User: The target is an HD-GYP domain-containing protein from an unclassified Streptomyces.

Target sequence: MSPVTELVAAMQLKDPYTRGHGDRVGQASALIGAELRLSGDLVAALRLAGTLHDIGKLGVPGALLRKPGPLTAAERRTVQRHPGHGYALVRDTGVPAVARVAVLHHHERLDGAGYPHGLAGRLIPWPARIVAVADALDAMTSTRSYRQARPVAAALAELRRCAGSQFDPCVVAALGRALSRHPWPPPVPQPAGAGAGSLARRPFG

Starting minibinder: MTREEIRKKYSKKFLKEIRKLLKEYREEGLDIDEFREKAFKAFMKFFGNIAYLLGEDIKEDEYEFYEKN

In silico complex, binder last:
């Protein structure tokens, strides 16, 4: 069994929300990559990037991941370490560079208000710009215990409103084109006891 | 030992611990809450001092994904 497969299995046990989330973010990232006409190897690496993007939550206390209500500033800083934690976990495992930079930067924002490095615009590695949009799509279109999933059209409208500030406009446009030809969420077998997603992950400041 | 050698050593030790915990959960009745706490403690033991700094140690094959403006 590969080291990556073992890490993914452990993260899915640690936070049950990630069971389907990583697979769907990987699928959305691959759809965006194909729409942008990236090579098959890059599209496969983007799928892996989406699967792995939250792996660093292995380094976040479980109580914080499951805490109801708002996080304190200190708690937010602790959760915001997961991109760096994830990078540390995958750095020496043979994971492609496309996926490694996405894991590290998938919470950067085009306006520079993101983390961990506050990169802005085109300073953000392009794989991270793709995974960020895919992650937000899944967060909005998944039902969680405290929120209902939003329709895909509403999720796309929100992504378009945030294009240029939070998200890369070209990536958002590519996602919209891809989803005009592909159903979302994708059809998958539902395992017994699978958790429902929510419209968004816990907000980060 | 260099920082790189330490990282590789601790990465291997962490993965070995995760493999052990997965086996205990799947085959030996380890409770899910115990699994979660032990996995977190293993992470802190091997990565807790350096993990958040590793963004400064990007690998050479990653440079092509960064642009300067």
């Amino acid at each position: 069994m590969s080291p990556v497969t073992e890490l993914v299995a452990a993260m899915q046990l640690k936070d049950p929300y990630t069971r389907g989330h990583g697979d769907r973010v990987g699928q959305a990232s691959a759809l965006i990559g194909a729409e942008l006409r990236l090579s098959g190897d890059l599209v496969a690496a983007l799928r892996l990037a989406g699967t792995l993007h939250d792996i660093g939550k292995l380094g976040v206390p479980g109580a914080l991941l499951r805490k109801p209500g708002p996080l304190t500033a200190a708690e937010r800083r602790t959760v915001q370490r997961h991109p760096g934690h994830g990078y540390a976990l995958v750095r020496d495992t043979g994971v492609p560079a496309v996926a490694r930079v996405a894991v590290l930067h998938h919470h950067e924002r085009l306006d520079g208000a993101g983390y961990p490095h506050g990169l802005a615009g085109r300073l953000i590695p392009w794989p991270a710009r793709i995974v960020a949009v895919a992650d937000a799509l899944d967060a909005m279109t998944s039902t969680r215990s405290y929120r209902q999933a939003r329709p895909v059209a509403a999720a796309l409208a929100e992504l378009r409103r945030c294009a240029g500030s939070q998200f890369d406009p070209c990536v958002v446009a590519a996602l919209g084109r891809a989803l005009s030809r592909h159903p979302w969420p994708p059809p998958v077998p539902q395992p017994a006891g699978a958790g429902a997603g929510s419209l968004a992950r816990r907000p980060f400041g | 030992m260099t920082r790189e050698e330490i990282r590789k050593k601790y990465s291997k030790k962490f993965l070995k611990e995760i493999r052990k915990l997965l086996k205990e959960y799947r085959e030996e009745g380890l409770d899910i809450d115990e699994f979660r706490e032990k996995a977190f403690k293993a992470f802190m033991k091997f990565f807790g001092n350096i993990a958040y700094l590793l963004g400064e140690d990007i690998k050479e094959d990653e440079y092509e994904f960064y642009e300067k403006n």

Model: All structures and binding effects described here are computed, not measured.

User: What do F43L, F47M, F65Y and E67Q do to the binder?

Model: The score is essentially unchanged, so the start remains the working design. The binder's Leu43 keeps the old ring's contacts, and its Met47 still reaches target Ala88. The pose shifts, with Tyr65 leaving the target's hydrophobic patch around Val101 to hydrogen-bond with the Gly59 backbone. Gains and losses may cancel.

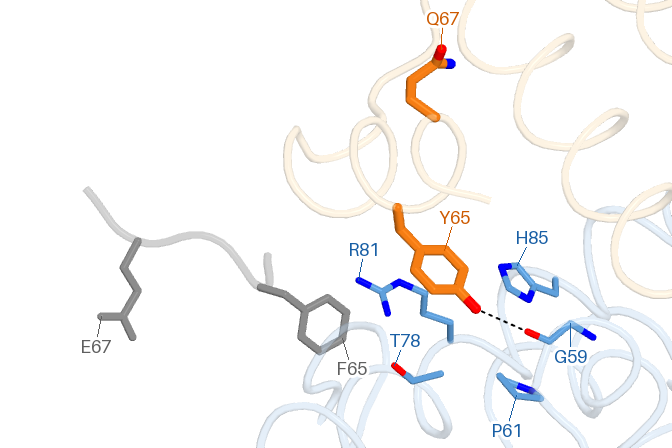
F65Y and E67Q near target Gly59, Thr78 and Arg81, with the old binder laid onto the new pose (old side chains gray, new orange, target residues blue). Dashes in these pictures mark polar contacts in a single prediction; the text goes by what most predictions agree on, which may be fewer bonds.

User: What about L15K, A51S, F65M and Y66S?

Model: That design is far inferior by the score, and no reliable pose emerges. The binder's Leu15 had covered target Pro3 and Leu7, and its Tyr66 had hydrogen-bonded to target His105. Adding charge at one site and removing a ring at the other could both be costly.

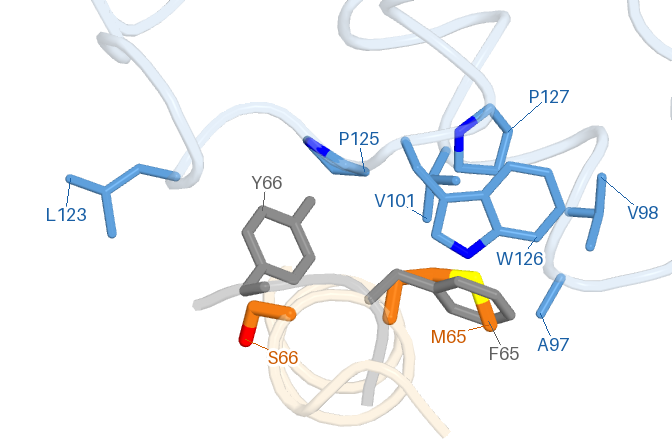
F65M and Y66S with target Val101, Trp126 and Pro127.

User: And E4K, I18L, F47G and L54R?

Model: They are expected to hurt. The binder's Leu18 adds contact with target Leu7, but its Lys4 cannot keep the salt bridge to target Arg91. Gly47 and Arg54 give up packing on target Ala88, probably leaving that nonpolar surface poorly covered.

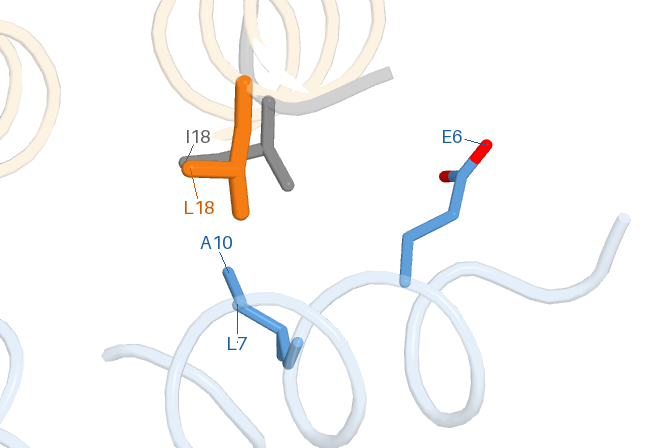
I18L beside target Leu7 and Ala10.

User: How do A51G, D57R and E62V fare?

Model: By the score, the design is inferior. The binder's Gly51 loses target His85, and its Val62 loses the bonds to target Tyr87 and Arg100. Arg57 brings positive charge near target Arg91, where repulsion may contribute.

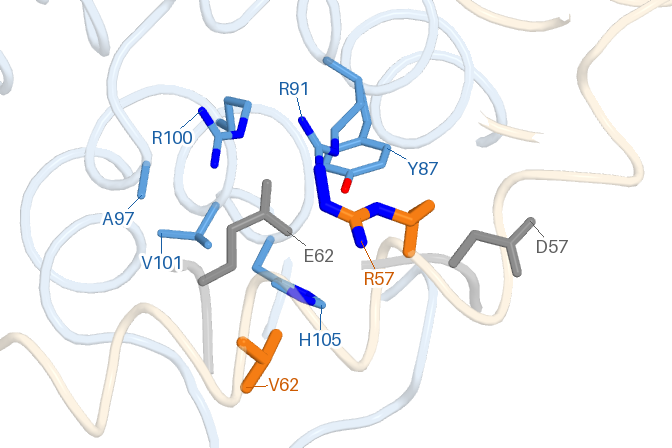
E62V and D57R near target Tyr87, Arg91 and Arg100.

User: Suppose the replacements are R36Y, Y52M and E67L.

Model: Expect them to hurt badly. The binder's Arg36 had hydrogen-bonded to the target backbone at Leu13 and Lys14, and Tyr36 keeps only the Lys14 bond. Met52 and Leu67 lose their hold on target Arg81 and Arg122, respectively, and the pose moves.

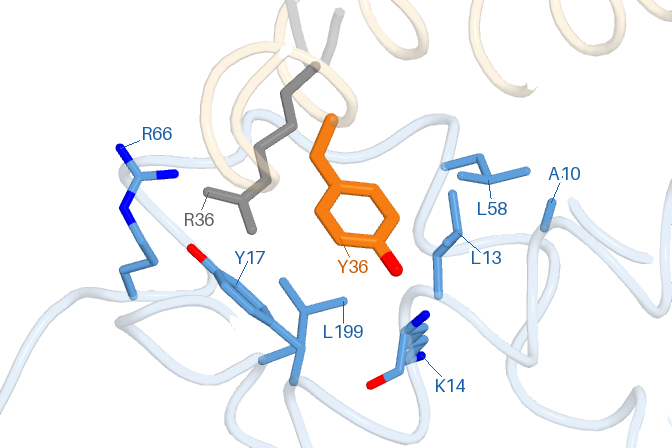
R36Y with target Leu13, Lys14 and Leu58.

User: What happens with F14R and G55E?

Model: The result is far inferior by the score, with no trustworthy placement. The binder's Phe14 had rested against target Leu7 and Leu89, an unlikely home for charged arginine. Glu55 also adds bulk and charge where glycine skimmed target Leu104.

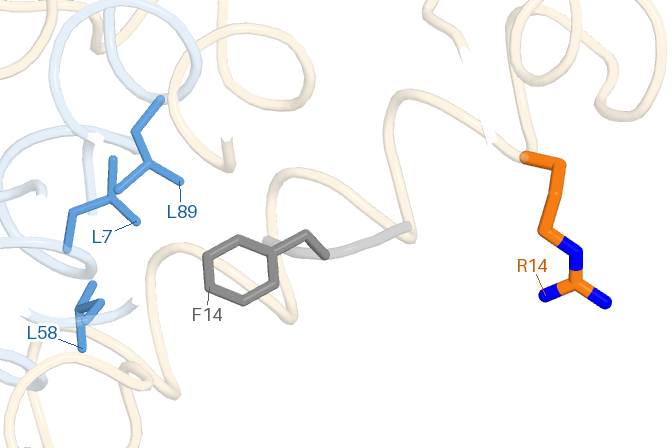
F14R near target Leu7, Leu58 and Leu89, with the variant laid onto the earlier pose.

User: How about L15V, R19Q, F35M and A51V?

Model: These are expected to hurt greatly. In a shifted pose, the binder's shorter Val15 misses target Leu7, and its neutral Gln19 loses the salt bridge to target Glu6. Met35 leaves target Ala10 and Leu13, while Val51 leaves target His85. The grip on the target's first helix appears to loosen.

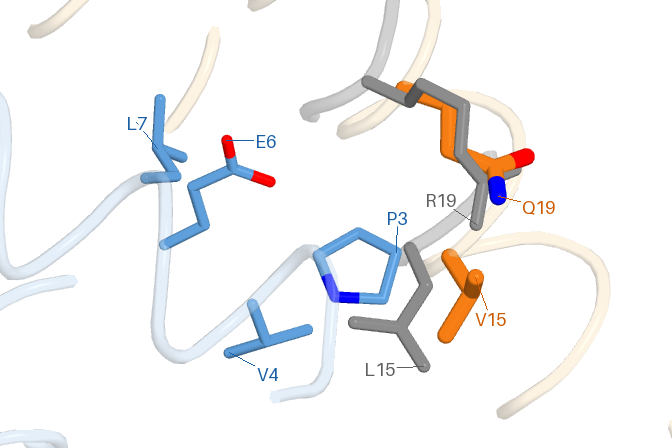
L15V and R19Q near target Pro3, Glu6 and Leu7.

User: What comes of L15F and L54M?

Model: This pair is superior by the score and enters the working design. The binder's Phe15 keeps target Pro3 and trades Leu7 for Val4 and Thr93. Its flexible Met54 keeps target Ala88 and also reaches Arg91. Broader packing plausibly explains the gain, though either replacement could be responsible.

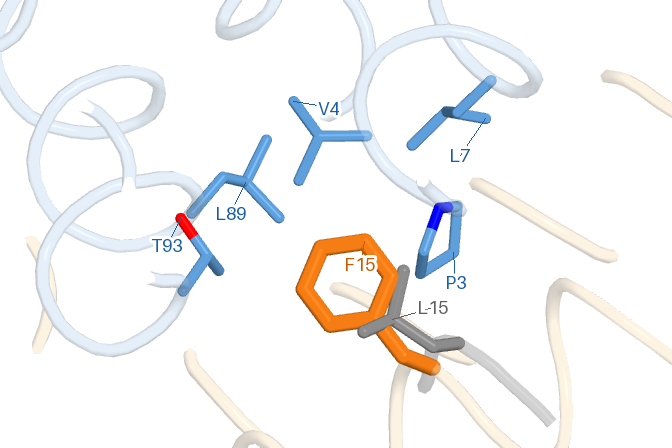
L15F among target Pro3, Val4 and Thr93.

User: From there, what do S11P and L22F do?

Model: They are expected to hurt. The binder's Phe22 spreads across target Ala9, Ala10 and Leu13, but its Glu4 and Lys8 lose target Arg91 and Asp92, respectively. Pro11 lacks the backbone hydrogen donor a helix needs, so it may distort that stretch.

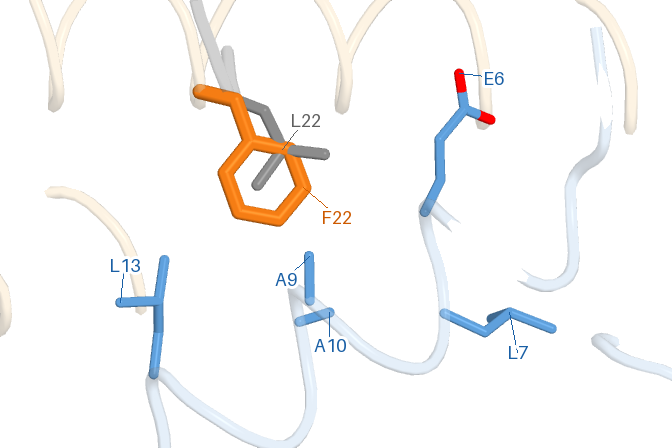
L22F beside target Ala9, Ala10 and Leu13.

User: And K8R, R36W, F43N and I58L?

Model: The score marks this design as far inferior. The binder's Trp36 packs widely around target Lys14, yet its Arg8 loses target Asp92. Small, polar Asn43 no longer reaches target His85 or Leu89, a hydrophobic loss that may outweigh the tryptophan's contacts.

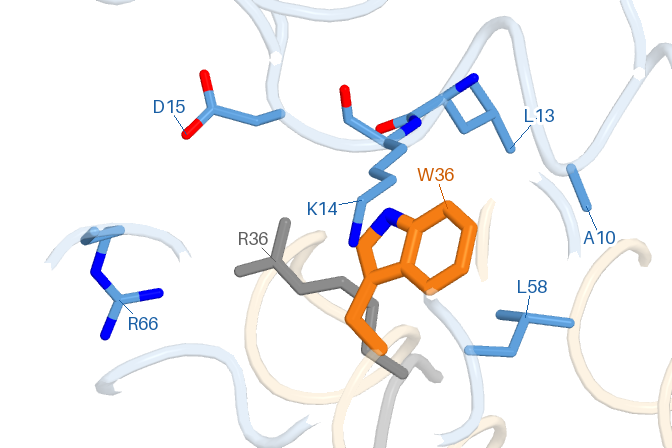
R36W with target Leu13, Lys14 and Leu58.

User: What is the effect of I32L, A39Q and F65M?

Model: They are expected to help, and all join the working design. In an adjusted pose, the binder's Leu32 meets target Leu13. Its Gln39 hydrogen-bonds to target Lys14 and the Leu58 backbone, which alanine's side chain cannot do. Met65 stays on the target's Val101 patch, so F65M probably does not explain the earlier poor result by itself.

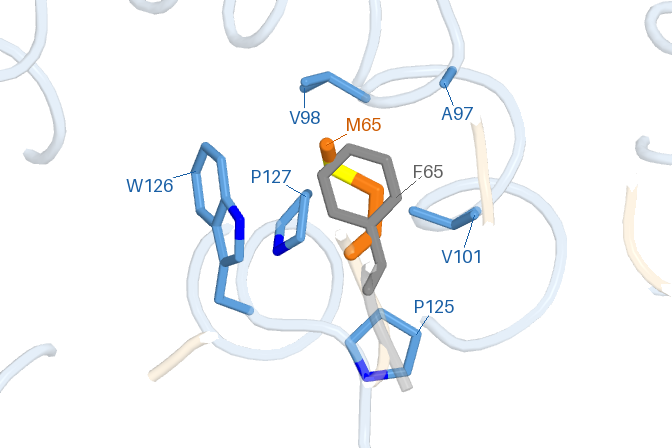
F65M against target Val98, Val101, Trp126 and Pro127.

User: How do Y25W, L30F and F47I compare?

Model: They yield an inferior design by the score. The binder's larger Trp25 and Phe30 find no new partners. Its Ile47 keeps target His85 but loses Ala88, perhaps because the branched side chain has less reach than phenylalanine.

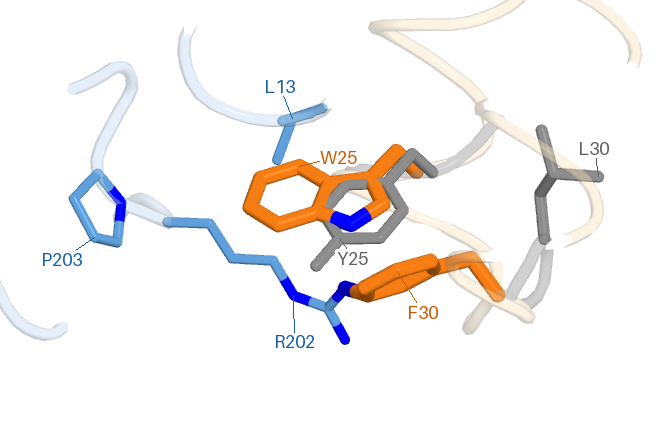
Y25W and L30F with target Leu13, Arg202 and Pro203.

User: What about F14H with E62Q?

Model: That combination is expected to hurt severely. The pose changes, the binder's His14 only grazes target Leu7 and Leu89, and its Gln62 makes no lasting contact. As with arginine, a more polar residue at binder position 14 seems ill suited to those leucines.

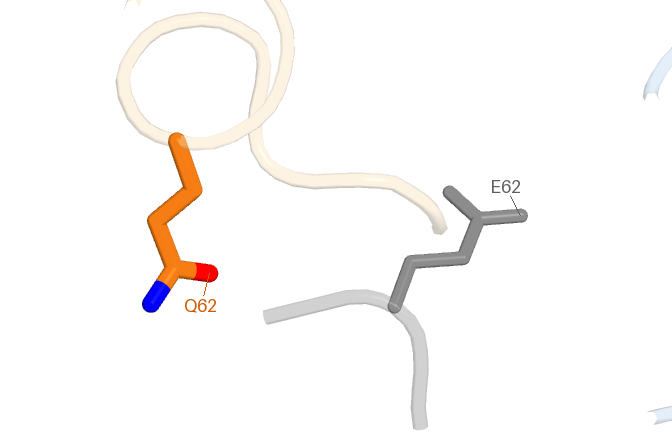
E62Q, with the old binder laid onto the new pose and no target residue near enough to draw.

User: And F14S, L30Q, F46G and F47V?

Model: Far inferior by the score, this design has no dependable pose. It removes the binder rings that covered target His85, Ala88 and Leu89, probably stripping away the hydrophobic center of the interface.

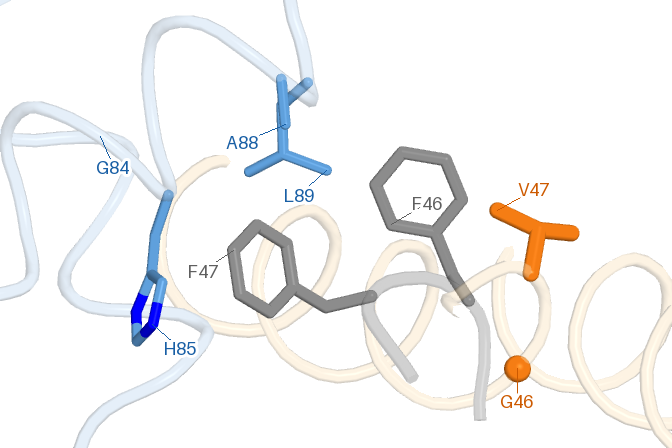
F47V and F46G near target His85, Ala88 and Leu89, with the variant laid onto the earlier pose.

User: What follows from E37K, Y52H, E62L and Y63R?

Model: The design is superior by the score and becomes the working design. The binder's Leu62 keeps target Val101 but gives up the bonds to Tyr87 and Arg100, while its Asp57 gains a backbone hydrogen bond to target Tyr87. The other replacements make no stable contact, so the contacts do not fully explain the gain. Glu62 is evidently dispensable here, although the valine and glutamine designs, both lacking that Val101 packing, fare poorly.

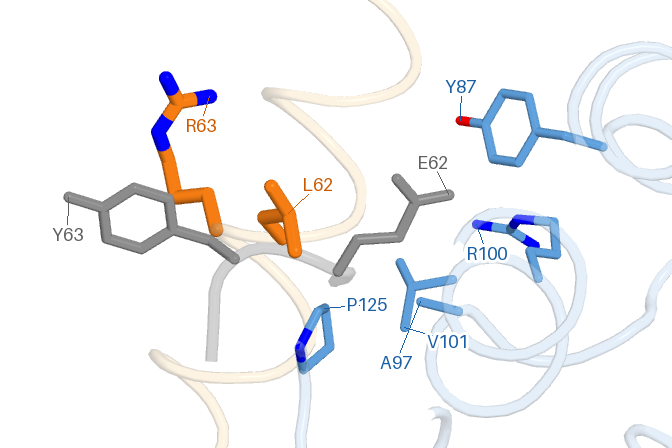
E62L and Y63R near target Tyr87, Arg100 and Val101.

User: How about R26F, I50V, I58P and K68N?

Model: These are expected to hurt. The binder's Phe26 gains target Leu13, but its Pro58 loses a backbone hydrogen bond to target Tyr87. Binder Glu60 and Asp61 also lose contacts with target Arg91, suggesting that proline disturbs this segment.

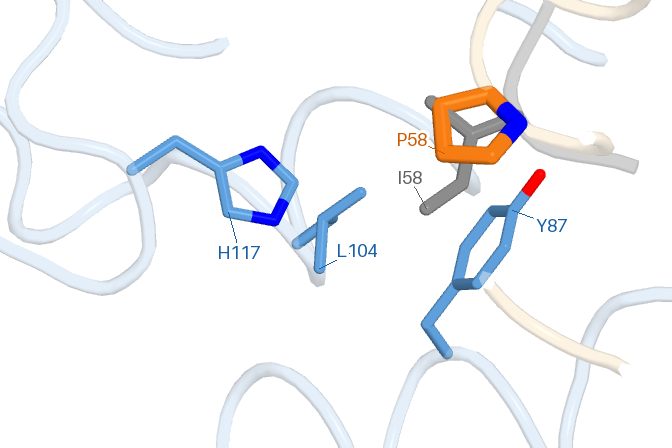
I58P beside target Tyr87 and Leu104.

User: Which design is best overall?

Model: The one carrying L15F, I32L, E37K, A39Q, Y52H, L54M, E62L, Y63R and F65M. It is far superior to the start by the score, with a confidently predicted interface.

Its sequence: MTREEIRKKYSKKFFKEIRKLLKEYREEGLDLDEFRKKQFKAFMKFFGNIAHLMGEDIKEDLREMYEKN

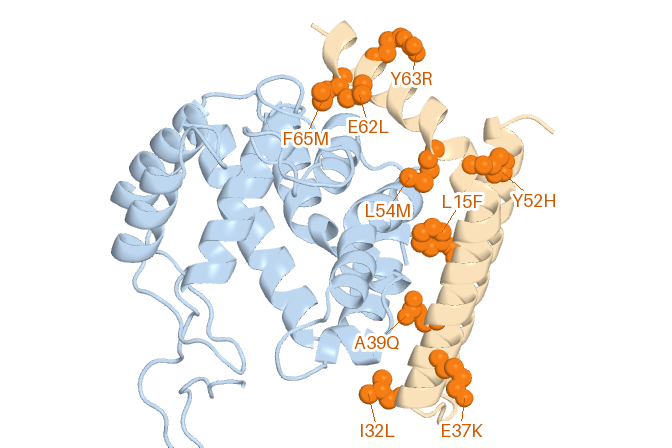
The whole final complex, with the target pale blue, the binder pale orange and side chains that differ from the start as orange spheres.

User: What does this target want from a binder?

Model: The predictions favor broad hydrophobic coverage, though grouped replacements leave individual contributions uncertain. The binder's Phe14, Phe43, Phe46 and Phe47 cover the target's His85, Ala88 and Leu89 region, with leucine at 43 and methionine at 47 tolerated together. Binder Phe15, Leu22, Tyr25, Leu32 and Phe35 line the target's first helix, while nonpolar Leu62 and Met65 meet target Val101.

Matched polar groups complete the interface. Binder Arg36 and Gln39 hydrogen-bond around target Lys14, and binder Arg7 and Arg19 pair with target Asp92 and Glu6, respectively. Acidic side chains at binder positions 57, 60, 61 and 64 complement the target's Arg91 and Arg100.

The predictions discourage polar or tiny residues in the hydrophobic center, prolines within the helices, a positive charge at binder position 57 and aromatic replacements for binder Arg36. New contacts at one site often fail to make up for losses elsewhere.